# Editing an antibody against a cold shock domain protein

The target is a cold shock domain-containing protein from Chloroflexota: MHEYRDRTSECQRCGIPFIWTAGEQRAAGGIEPTRRLCPACAQLLPAVSRERGLVKWYNLRRGYGFISRSTGEDLFFHRDALPADAGAIEPNLLLEYGIEHTAKGPQANQIRVLT

The starting antibody Fv, numbered sequentially along each chain: VH: EVQLQESGPSLVKPSQTLSLTCSVTGDSISTSLYSWIRKFPGNKLEYMGYINFNGKTNYHPSLKSRISITRDTSKNQHYLQLSSVTTEDTATYYCANWFEDYWGEGTLVTVSA VL: DIVLTQSPATLSVTPGDSVSLSCRASQSVKRHLHWYQQKSHESPRLLIKYASSSVSGIPSRFSGSGSGTDFTLSINSVETEDFGMYFCQQDKISPITFGGGTKLEIK

This is the structural model for those sequences.
């Protein structure tokens, strides 16, 4: 039995915080949409290709790490996908990113650090 | 520090199955992806395939009918099996980690009657 | 399959020269192009990841550039320890492929 709980999200169009309820997650089968929109903005925009997740770990010397996702396997990222002004990358830092399919599986790209 | 070491027979007869082991120290194979790469005479490299941290594999299409990559996480080892070998499978075989910044020393396997 | 064409096949230089090695992909691999060095009797050594990202422990005289289909590895002031084979690899599109290599040799 999967257990879902309410999560706070930020609308990717208007920036206003909103709740992604446990019921909504369950109805989607735990699959996180590529773009998070508040109810009002969701009716105005096509599906978004970006996700949000938390840094699970990052190895500074080697320049790569993984993102914990609520609806999928951990997602690889490399510093080449980080913005130049990213600052310190630590566990539980909130990231927004696209997903690029590669020969070694999915990778985060075009990463933005959310404060 | 991560170290990889290939082991297995150096001589295999045609039509037999080539079996190699990659032993990993300094990292857990359940947290990363590991791959097999071979180098033919004449300096041609071929990426054979990989096994991911969740046990999922991906193989070069030309090898898919003959290749198997498996693992034993309790021994921290992963394995290459290549069936129905011919002399064209003579090569130096390497294992490498996900980022391919750690490689084993390589092991030369000759396929000869 | 993505074909990676490396040129020249052989490059003869004197230590101290600066050189550029080319890798051209048959279709775009974006920035998923990586460079390796392999000296005689050694395993491959990663030099550059994602076209231009430096790798810990690699001398700064090695640098990479390019994206899409046209990539360059540059060695500023070649040292005697740099002679050997150089390979490019792409891992954007399955199957993962390597170039045919460039041999860097002493003139």
């Amino acid at each position: 039995m999967h257990e879902y709980r309410d999560r706070t999200s930020e609308c990717q169009r208007c920036g206003i915080p909103f709740i992604w309820t446990a019921g909504e997650q369950r109805a989607a089968g735990g699959i996180e949409p590529t773009r998070r929109l508040c109810p009002a903005c969701a009716q105005l925009l096509p599906a978004v290709s970006r996700e949000r997740g938390l840094v699970k770990w990052y190895n500074l010397r080697r320049g790569y790490g993984f993102i914990s996702r609520s609806t999928g396997e951990d997602l690889f990222f490399h510093r080449d996908a980080l913005p130049a002004d990213a600052g310190a990358i630590e566990p539980n830092l909130l990231l927004e990113y696209g997903i690029e399919h590669t020969a070694k599986g999915p990778q985060a790209n075009q990463i933005r650090v959310l404060t | 520090e991560v170290q990889l070491q290939e082991s297995g027979p150096s001589l295999v007869k045609p039509s037999q199955t080539l079996s190699l082991t990659c032993s990993v120290t300094g990292d857990s194979i359940s947290t990363s992806l590991y791959s097999w790469i071979r180098k033919f005479p004449g300096n041609k490299l071929e990426y054979m395939g990989y096994i991911n941290f969740n046990g999922k594999t991906n193989y070069h299409p030309s090898l898919k009918s003959r290749i198997s990559i498996t693992r034993d996480t309790s021994k921290n080892q992963h394995y290459l099996q290549l069936s129905s070998v011919t002399t064209e499978d003579t090569a130096t075989y390497y294992c490498a980690n996900w980022f391919e910044d750690y490689w084993g020393e390589g092991t030369l396997v000759t396929v000869s009657a | 399959d993505i074909v990676l064409t490396q040129s020249p096949a052989t490059l003869s230089v004197t230590p101290g020269d600066s050189v550029s090695l080319s890798c051209r992909a048959s279709q775009s691999v974006k920035r998923h192009l990586h460079w390796y060095q392999q000296k005689s009797h050694e395993s491959p050594r990663l030099l550059i990841k994602y076209a231009s990202s430096s790798v810990s422990g690699i001398p700064s005289r090695f640098s990479g550039s390019g994206s899409g289909t046209d990539f360059t590895l540059s060695i500023n002031s070649v040292e005697t320890e740099d002679f050997g084979m150089y390979f490019c690899q792409q891992d954007k599109i399955s199957p993962i492929t390597f170039g045919g290599g460039t041999k860097l040799e002493i003139k």

Nothing here was measured: all structures and effects on binding are a model's predictions.

Step 1. With heavy-chain F53V/W98E, the modelled interface improves. F53 packed against target F66, which the smaller valine only grazes. W98 lay against target F76 and K104, with a backbone hydrogen bond to the lysine, while E98 keeps just the F76 contact. Heavy-chain L33 replaces Y47 against K104. These thinner contacts do not explain the gain, and neither edit can be credited alone. The pair becomes the current lead.

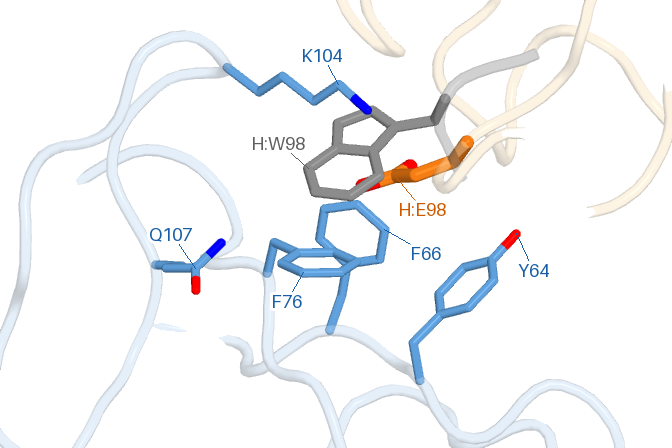
Heavy-chain W98E near target F66, F76 and K104, with the old side chain gray, the new one orange and target residues blue. Dashes in these pictures mark polar contacts in a single prediction; the text counts only contacts that most of the models share.

Step 2. Heavy-chain F99Y increases predicted affinity and is kept. This CDR-H3 ring stays against target Y64 and F76 but trades H78 for F66. Heavy-chain E98 takes over the salt bridge to target K104 from heavy-chain E100, which now hydrogen-bonds to target N59 and R62. The added hydroxyl has no evident partner, so it may help by reseating the loop on the aromatic patch.

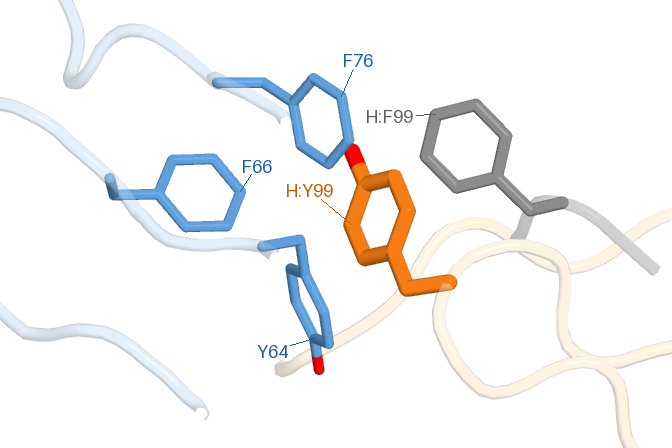
Heavy-chain F99Y beside target Y64, F66 and F76, with the old binder laid onto the new pose.

Step 3. Light-chain D91K is predicted to be severely damaging. The backbone hydrogen bond to target A103 survives, but the CDR-L3 aspartate's salt bridge with target K104 gives way to adjacent positive charges. Heavy-chain E98 loses its bridge to K104 as well. Repulsion is the likely cause, and D91 stays.

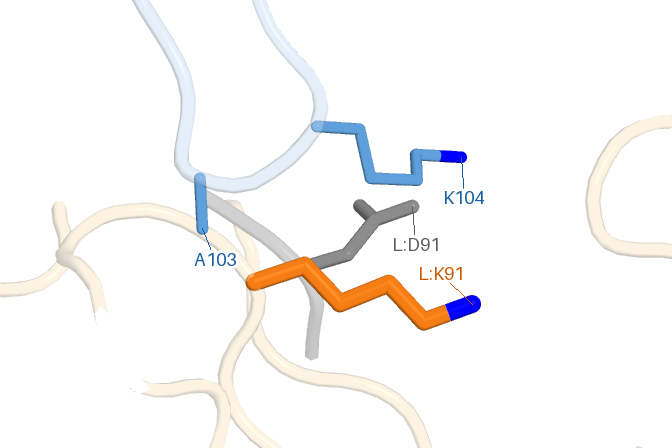
Light-chain D91K with target A103 and K104.

Step 4. Heavy-chain S32D with light-chain K30R/S54R is predicted to be tolerated, leaving the interface about as good as before. Heavy-chain position 32 has no steady contact either way. Light-chain R30 preserves the lysine's salt bridge with target E100, and R54 preserves a backbone hydrogen bond to target R79, which needs no particular side chain. None of these edits is adopted here.

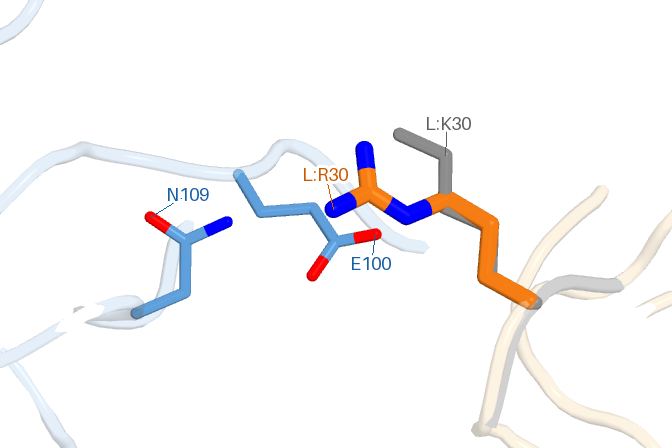
Light-chain K30R near target E100 and N109.

Step 5. After heavy-chain E100H and light-chain S53R/S54D, the design is predicted to bind far more weakly. The histidine still touches target R62 and Y64, but lacks the glutamate's salt bridge to R62 and hydrogen bonds to N59 and Y64. Light-chain R53 forms a salt bridge with target D80, yet light-chain R31 loses its own, and D54 lets go of target R79. The new bridge seems merely to replace an old one while other links disappear. The current lead stands.

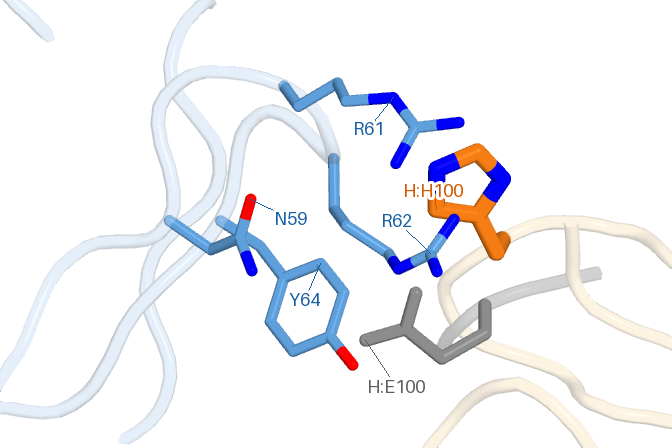
Heavy-chain E100H among target N59, R61, R62 and Y64.

Step 6. The modelled interaction gets weaker with heavy-chain Y102F and light-chain Y50L, so both are dropped. Phenylalanine lacks the hydroxyl that bonded to target R62. In CDR-L2, Y50 rested on target H78 and D80 and hydrogen-bonded to Q107, whereas leucine finds no steady partner. Either loss could be responsible.

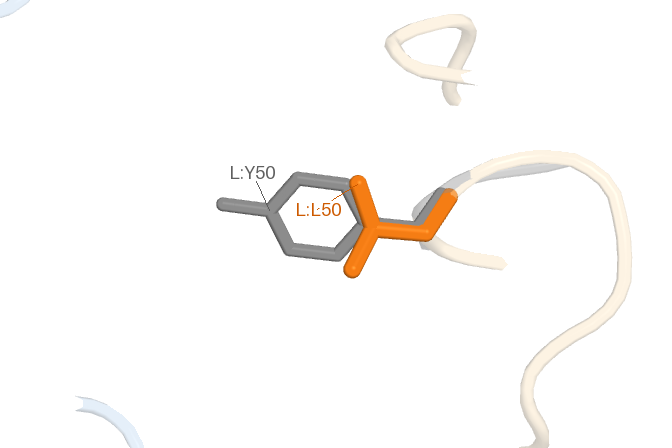
Light-chain Y50L, with the old binder laid onto the new pose and no target residue close enough to draw.

Step 7. Heavy-chain E98L/E100T decreases predicted affinity. Leucine packs against target K104 and threonine against target R62 and Y64, but the glutamates' salt bridges are gone, as are the hydrogen bonds from position 100. Neutral packing appears a poor substitute for acids facing these basic residues. The glutamates remain.

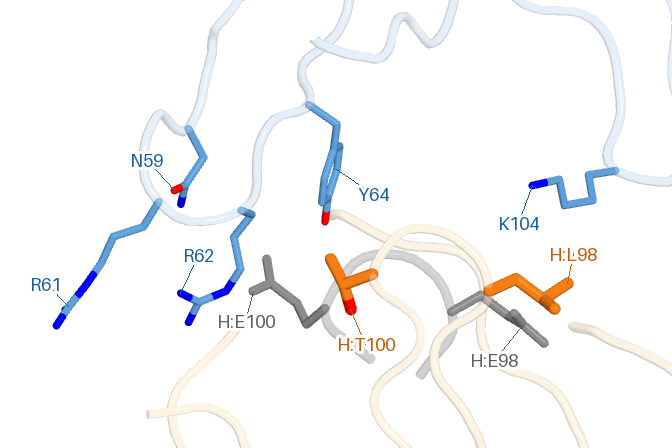
Heavy-chain E98L/E100T with target N59, R62, Y64 and K104.

Step 8. Heavy-chain Y50F leaves predicted affinity essentially unchanged. The CDR-H2 ring still packs on target K104, though its hydrogen bond to the backbone of target A103 disappears. That bond apparently adds little. The current lead keeps its tyrosine.

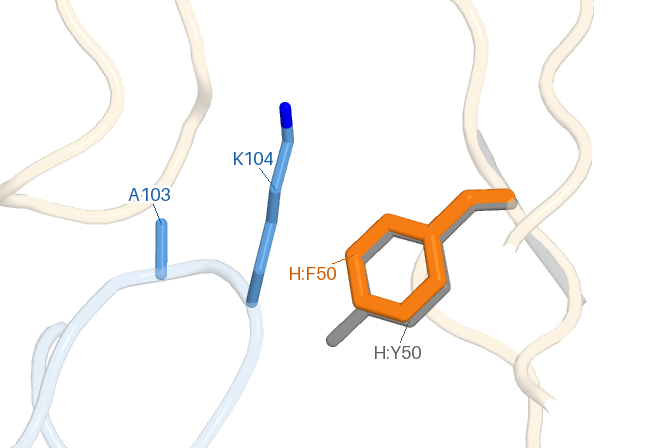
Heavy-chain Y50F beside target A103 and K104, with the old binder laid onto the new pose.

Step 9. With heavy-chain E98W/Y99F/E100G, the modelled interface deteriorates. Tryptophan covers target F66, F76 and K104 but gives up the salt bridge. F99 leaves target Y64 and F66 for H78, keeping F76, and glycine holds none of the glutamate's contacts around target R62. Extra aromatic bulk does not seem to repay these losses, and the set is discarded.

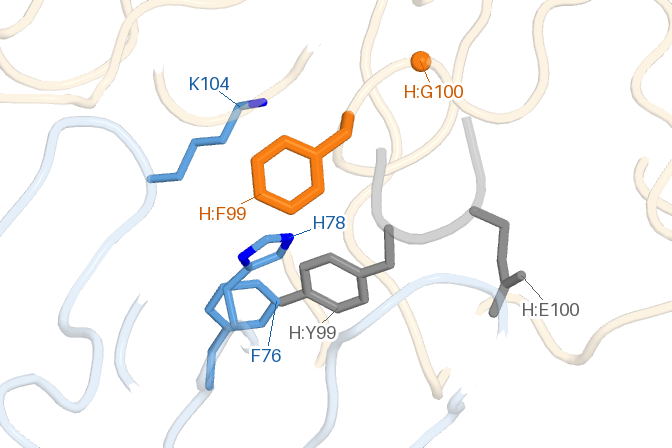
Heavy-chain Y99F/E100G near target F76, H78 and K104, with the old binder laid onto the new pose.

Step 10. Predicted affinity decreases sharply with heavy-chain Y99F and light-chain Y50R/S54Q. F99 packs on the same target rings as the tyrosine did. Light-chain R50, however, holds nothing steadily where Y50 met target H78, D80 and Q107, and Q54 loses the backbone bond to target R79. This points toward CDR-L2, although heavy-chain hydrogen bonds to target N59, R62 and E73 also vanish. Nothing carries forward.

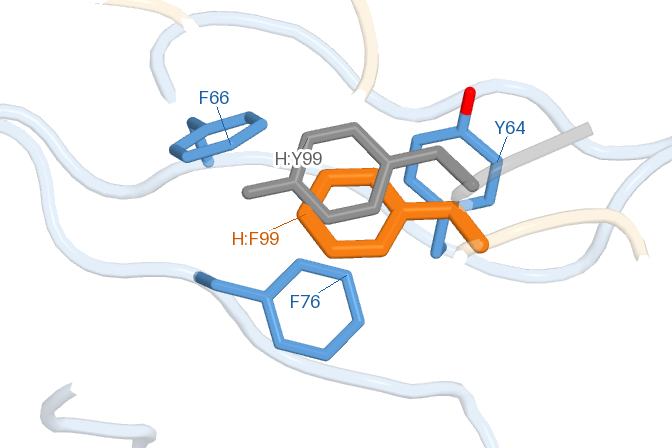
Heavy-chain Y99F against target Y64, F66 and F76.

Step 11. Heavy-chain S32D/Y34D with light-chain S54R is predicted to bind more tightly and becomes the current lead. Where serine had no steady contact, D32 in CDR-H1 forms a salt bridge with target R62, hydrogen-bonds to Y64 and packs on Y64 and F66. Heavy-chain S30 also reaches R62, while heavy-chain E98 shifts there from K104. Light-chain R54 keeps the backbone bond to target R79. Heavy-chain position 34 has no steady target contact before or after. Since S32D and S54R brought no gain in step 4, Y34D may help position the loop, but no variant isolates it.

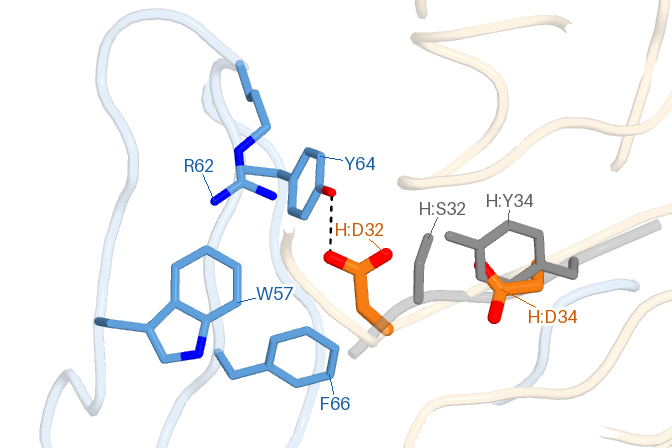
Heavy-chain S32D/Y34D near target W57, R62, Y64 and F66.

Step 12. Light-chain R31Y/Y50S/K92T makes the modelled interaction much weaker and is set aside. Y31 cannot replace the arginine's salt bridge to target D80, and S50 loses the tyrosine's contacts. T92 retains the backbone bond to target A103 but loses the lysine's links to target E100 and H101. The pose shifts, and heavy-chain D32 loses its bridge to target R62, suggesting that these light-chain residues together help orient the whole antibody.

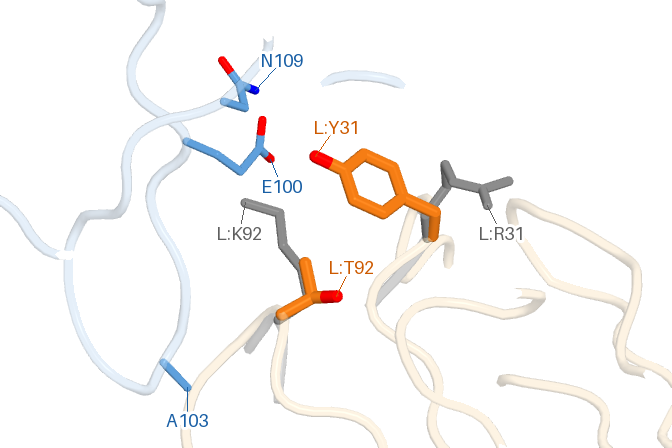
Light-chain R31Y/K92T near target E100, A103 and N109, with the old binder laid onto the new pose.

Step 13. Heavy-chain E98L/Y99L is predicted to be highly damaging. L98 has no steady contact where glutamate paired with target R62. L99 touches target Y64 and F76 but not F66 or K104, probably because leucine covers less surface than a flat ring. Heavy-chain S30 and D32 also lose R62. The current lead is unchanged.

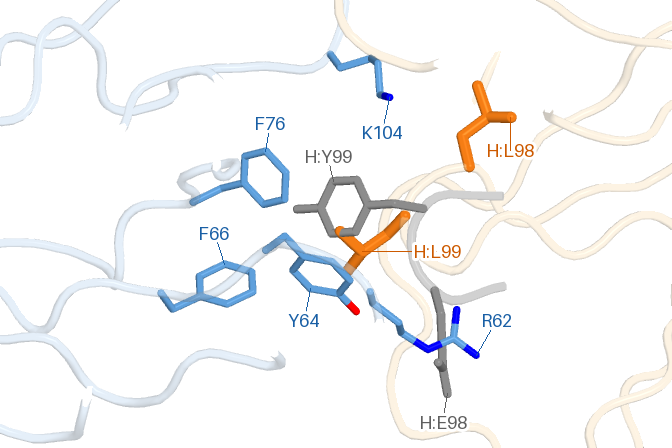
Heavy-chain Y99L/E98L with target R62, Y64, F66, F76 and K104.

Step 14. Combining heavy-chain Y99F with light-chain K49N, the design is predicted to bind more weakly. The framework asparagine hydrogen-bonds to target H78, which lysine only brushed. But F99 keeps target F66 and F76 while losing Y64 and K104. Together with step 2, this suggests that tyrosine sits better here. Neither edit is kept.

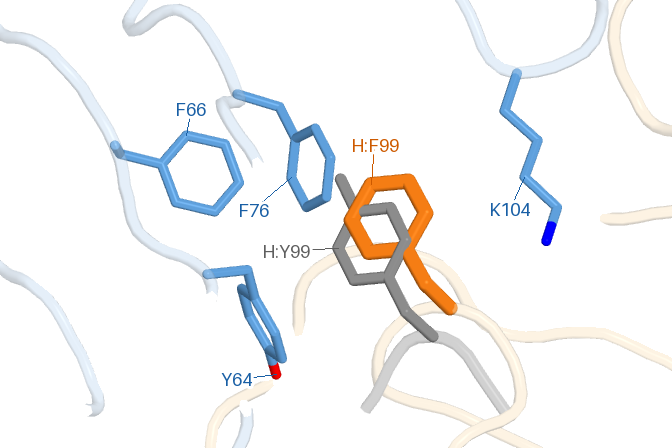
Heavy-chain Y99F with target Y64, F66, F76 and K104.

Step 15. The modelled interface deteriorates with light-chain Y50N. Asparagine hydrogen-bonds to target D80 but loses the ring's packing and the bond to target Q107, and light-chain R31 loses its bridge to D80. This lone edit supports what the leucine, arginine and serine variants suggested: the site seems to need tyrosine's reach and flat face. Y50 stays.

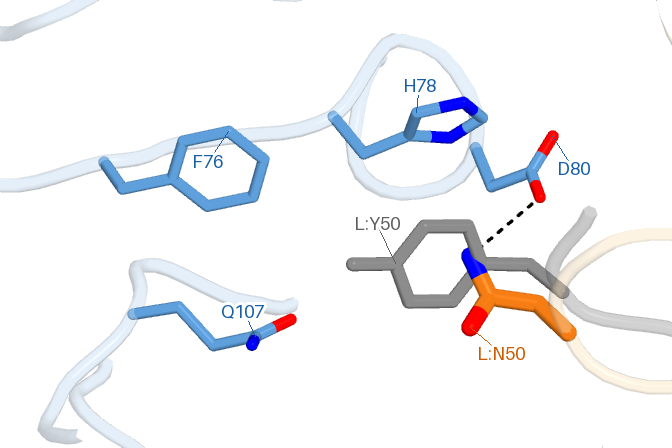
Light-chain Y50N among target F76, H78, D80 and Q107.

The best design is that of step 11, carrying heavy-chain S32D/Y34D/F53V/W98E/F99Y and light-chain S54R. Its interface is confidently modelled, and it is predicted to bind far more tightly than the starting antibody.

Its sequence: VH: EVQLQESGPSLVKPSQTLSLTCSVTGDSISTDLDSWIRKFPGNKLEYMGYINVNGKTNYHPSLKSRISITRDTSKNQHYLQLSSVTTEDTATYYCANEYEDYWGEGTLVTVSA VL: DIVLTQSPATLSVTPGDSVSLSCRASQSVKRHLHWYQQKSHESPRLLIKYASSRVSGIPSRFSGSGSGTDFTLSINSVETEDFGMYFCQQDKISPITFGGGTKLEIK

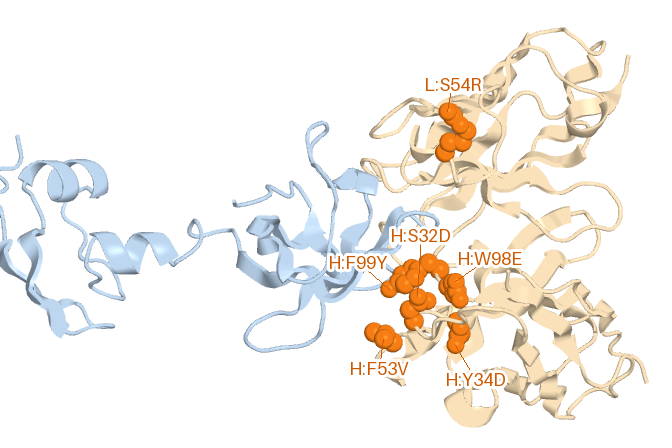
The final complex, with the target pale blue, the binder pale orange and side chains that differ from the start as orange spheres.

For this target, the predictions favor well-placed tyrosines surrounded by complementary charges. Heavy-chain Y99 covers the target's aromatic patch of Y64, F66 and F76, while light-chain Y50 spans target H78, D80 and Q107. At heavy-chain position 50, either tyrosine or phenylalanine serves against target K104.

The target's basic R62 and K104 favor acids: light-chain D91 has the clearest support, alongside heavy-chain E98, E100 and D32, the last adopted together with D34. Its acidic D80 and E100 favor bases at light-chain positions 30, 31 and 92, with lysine or arginine tolerated at 30. The predictions argue against a positive charge at light-chain 91, against replacing light-chain Y50 or heavy-chain Y99, and against edit sets that strip these charge pairs in exchange for neutral packing.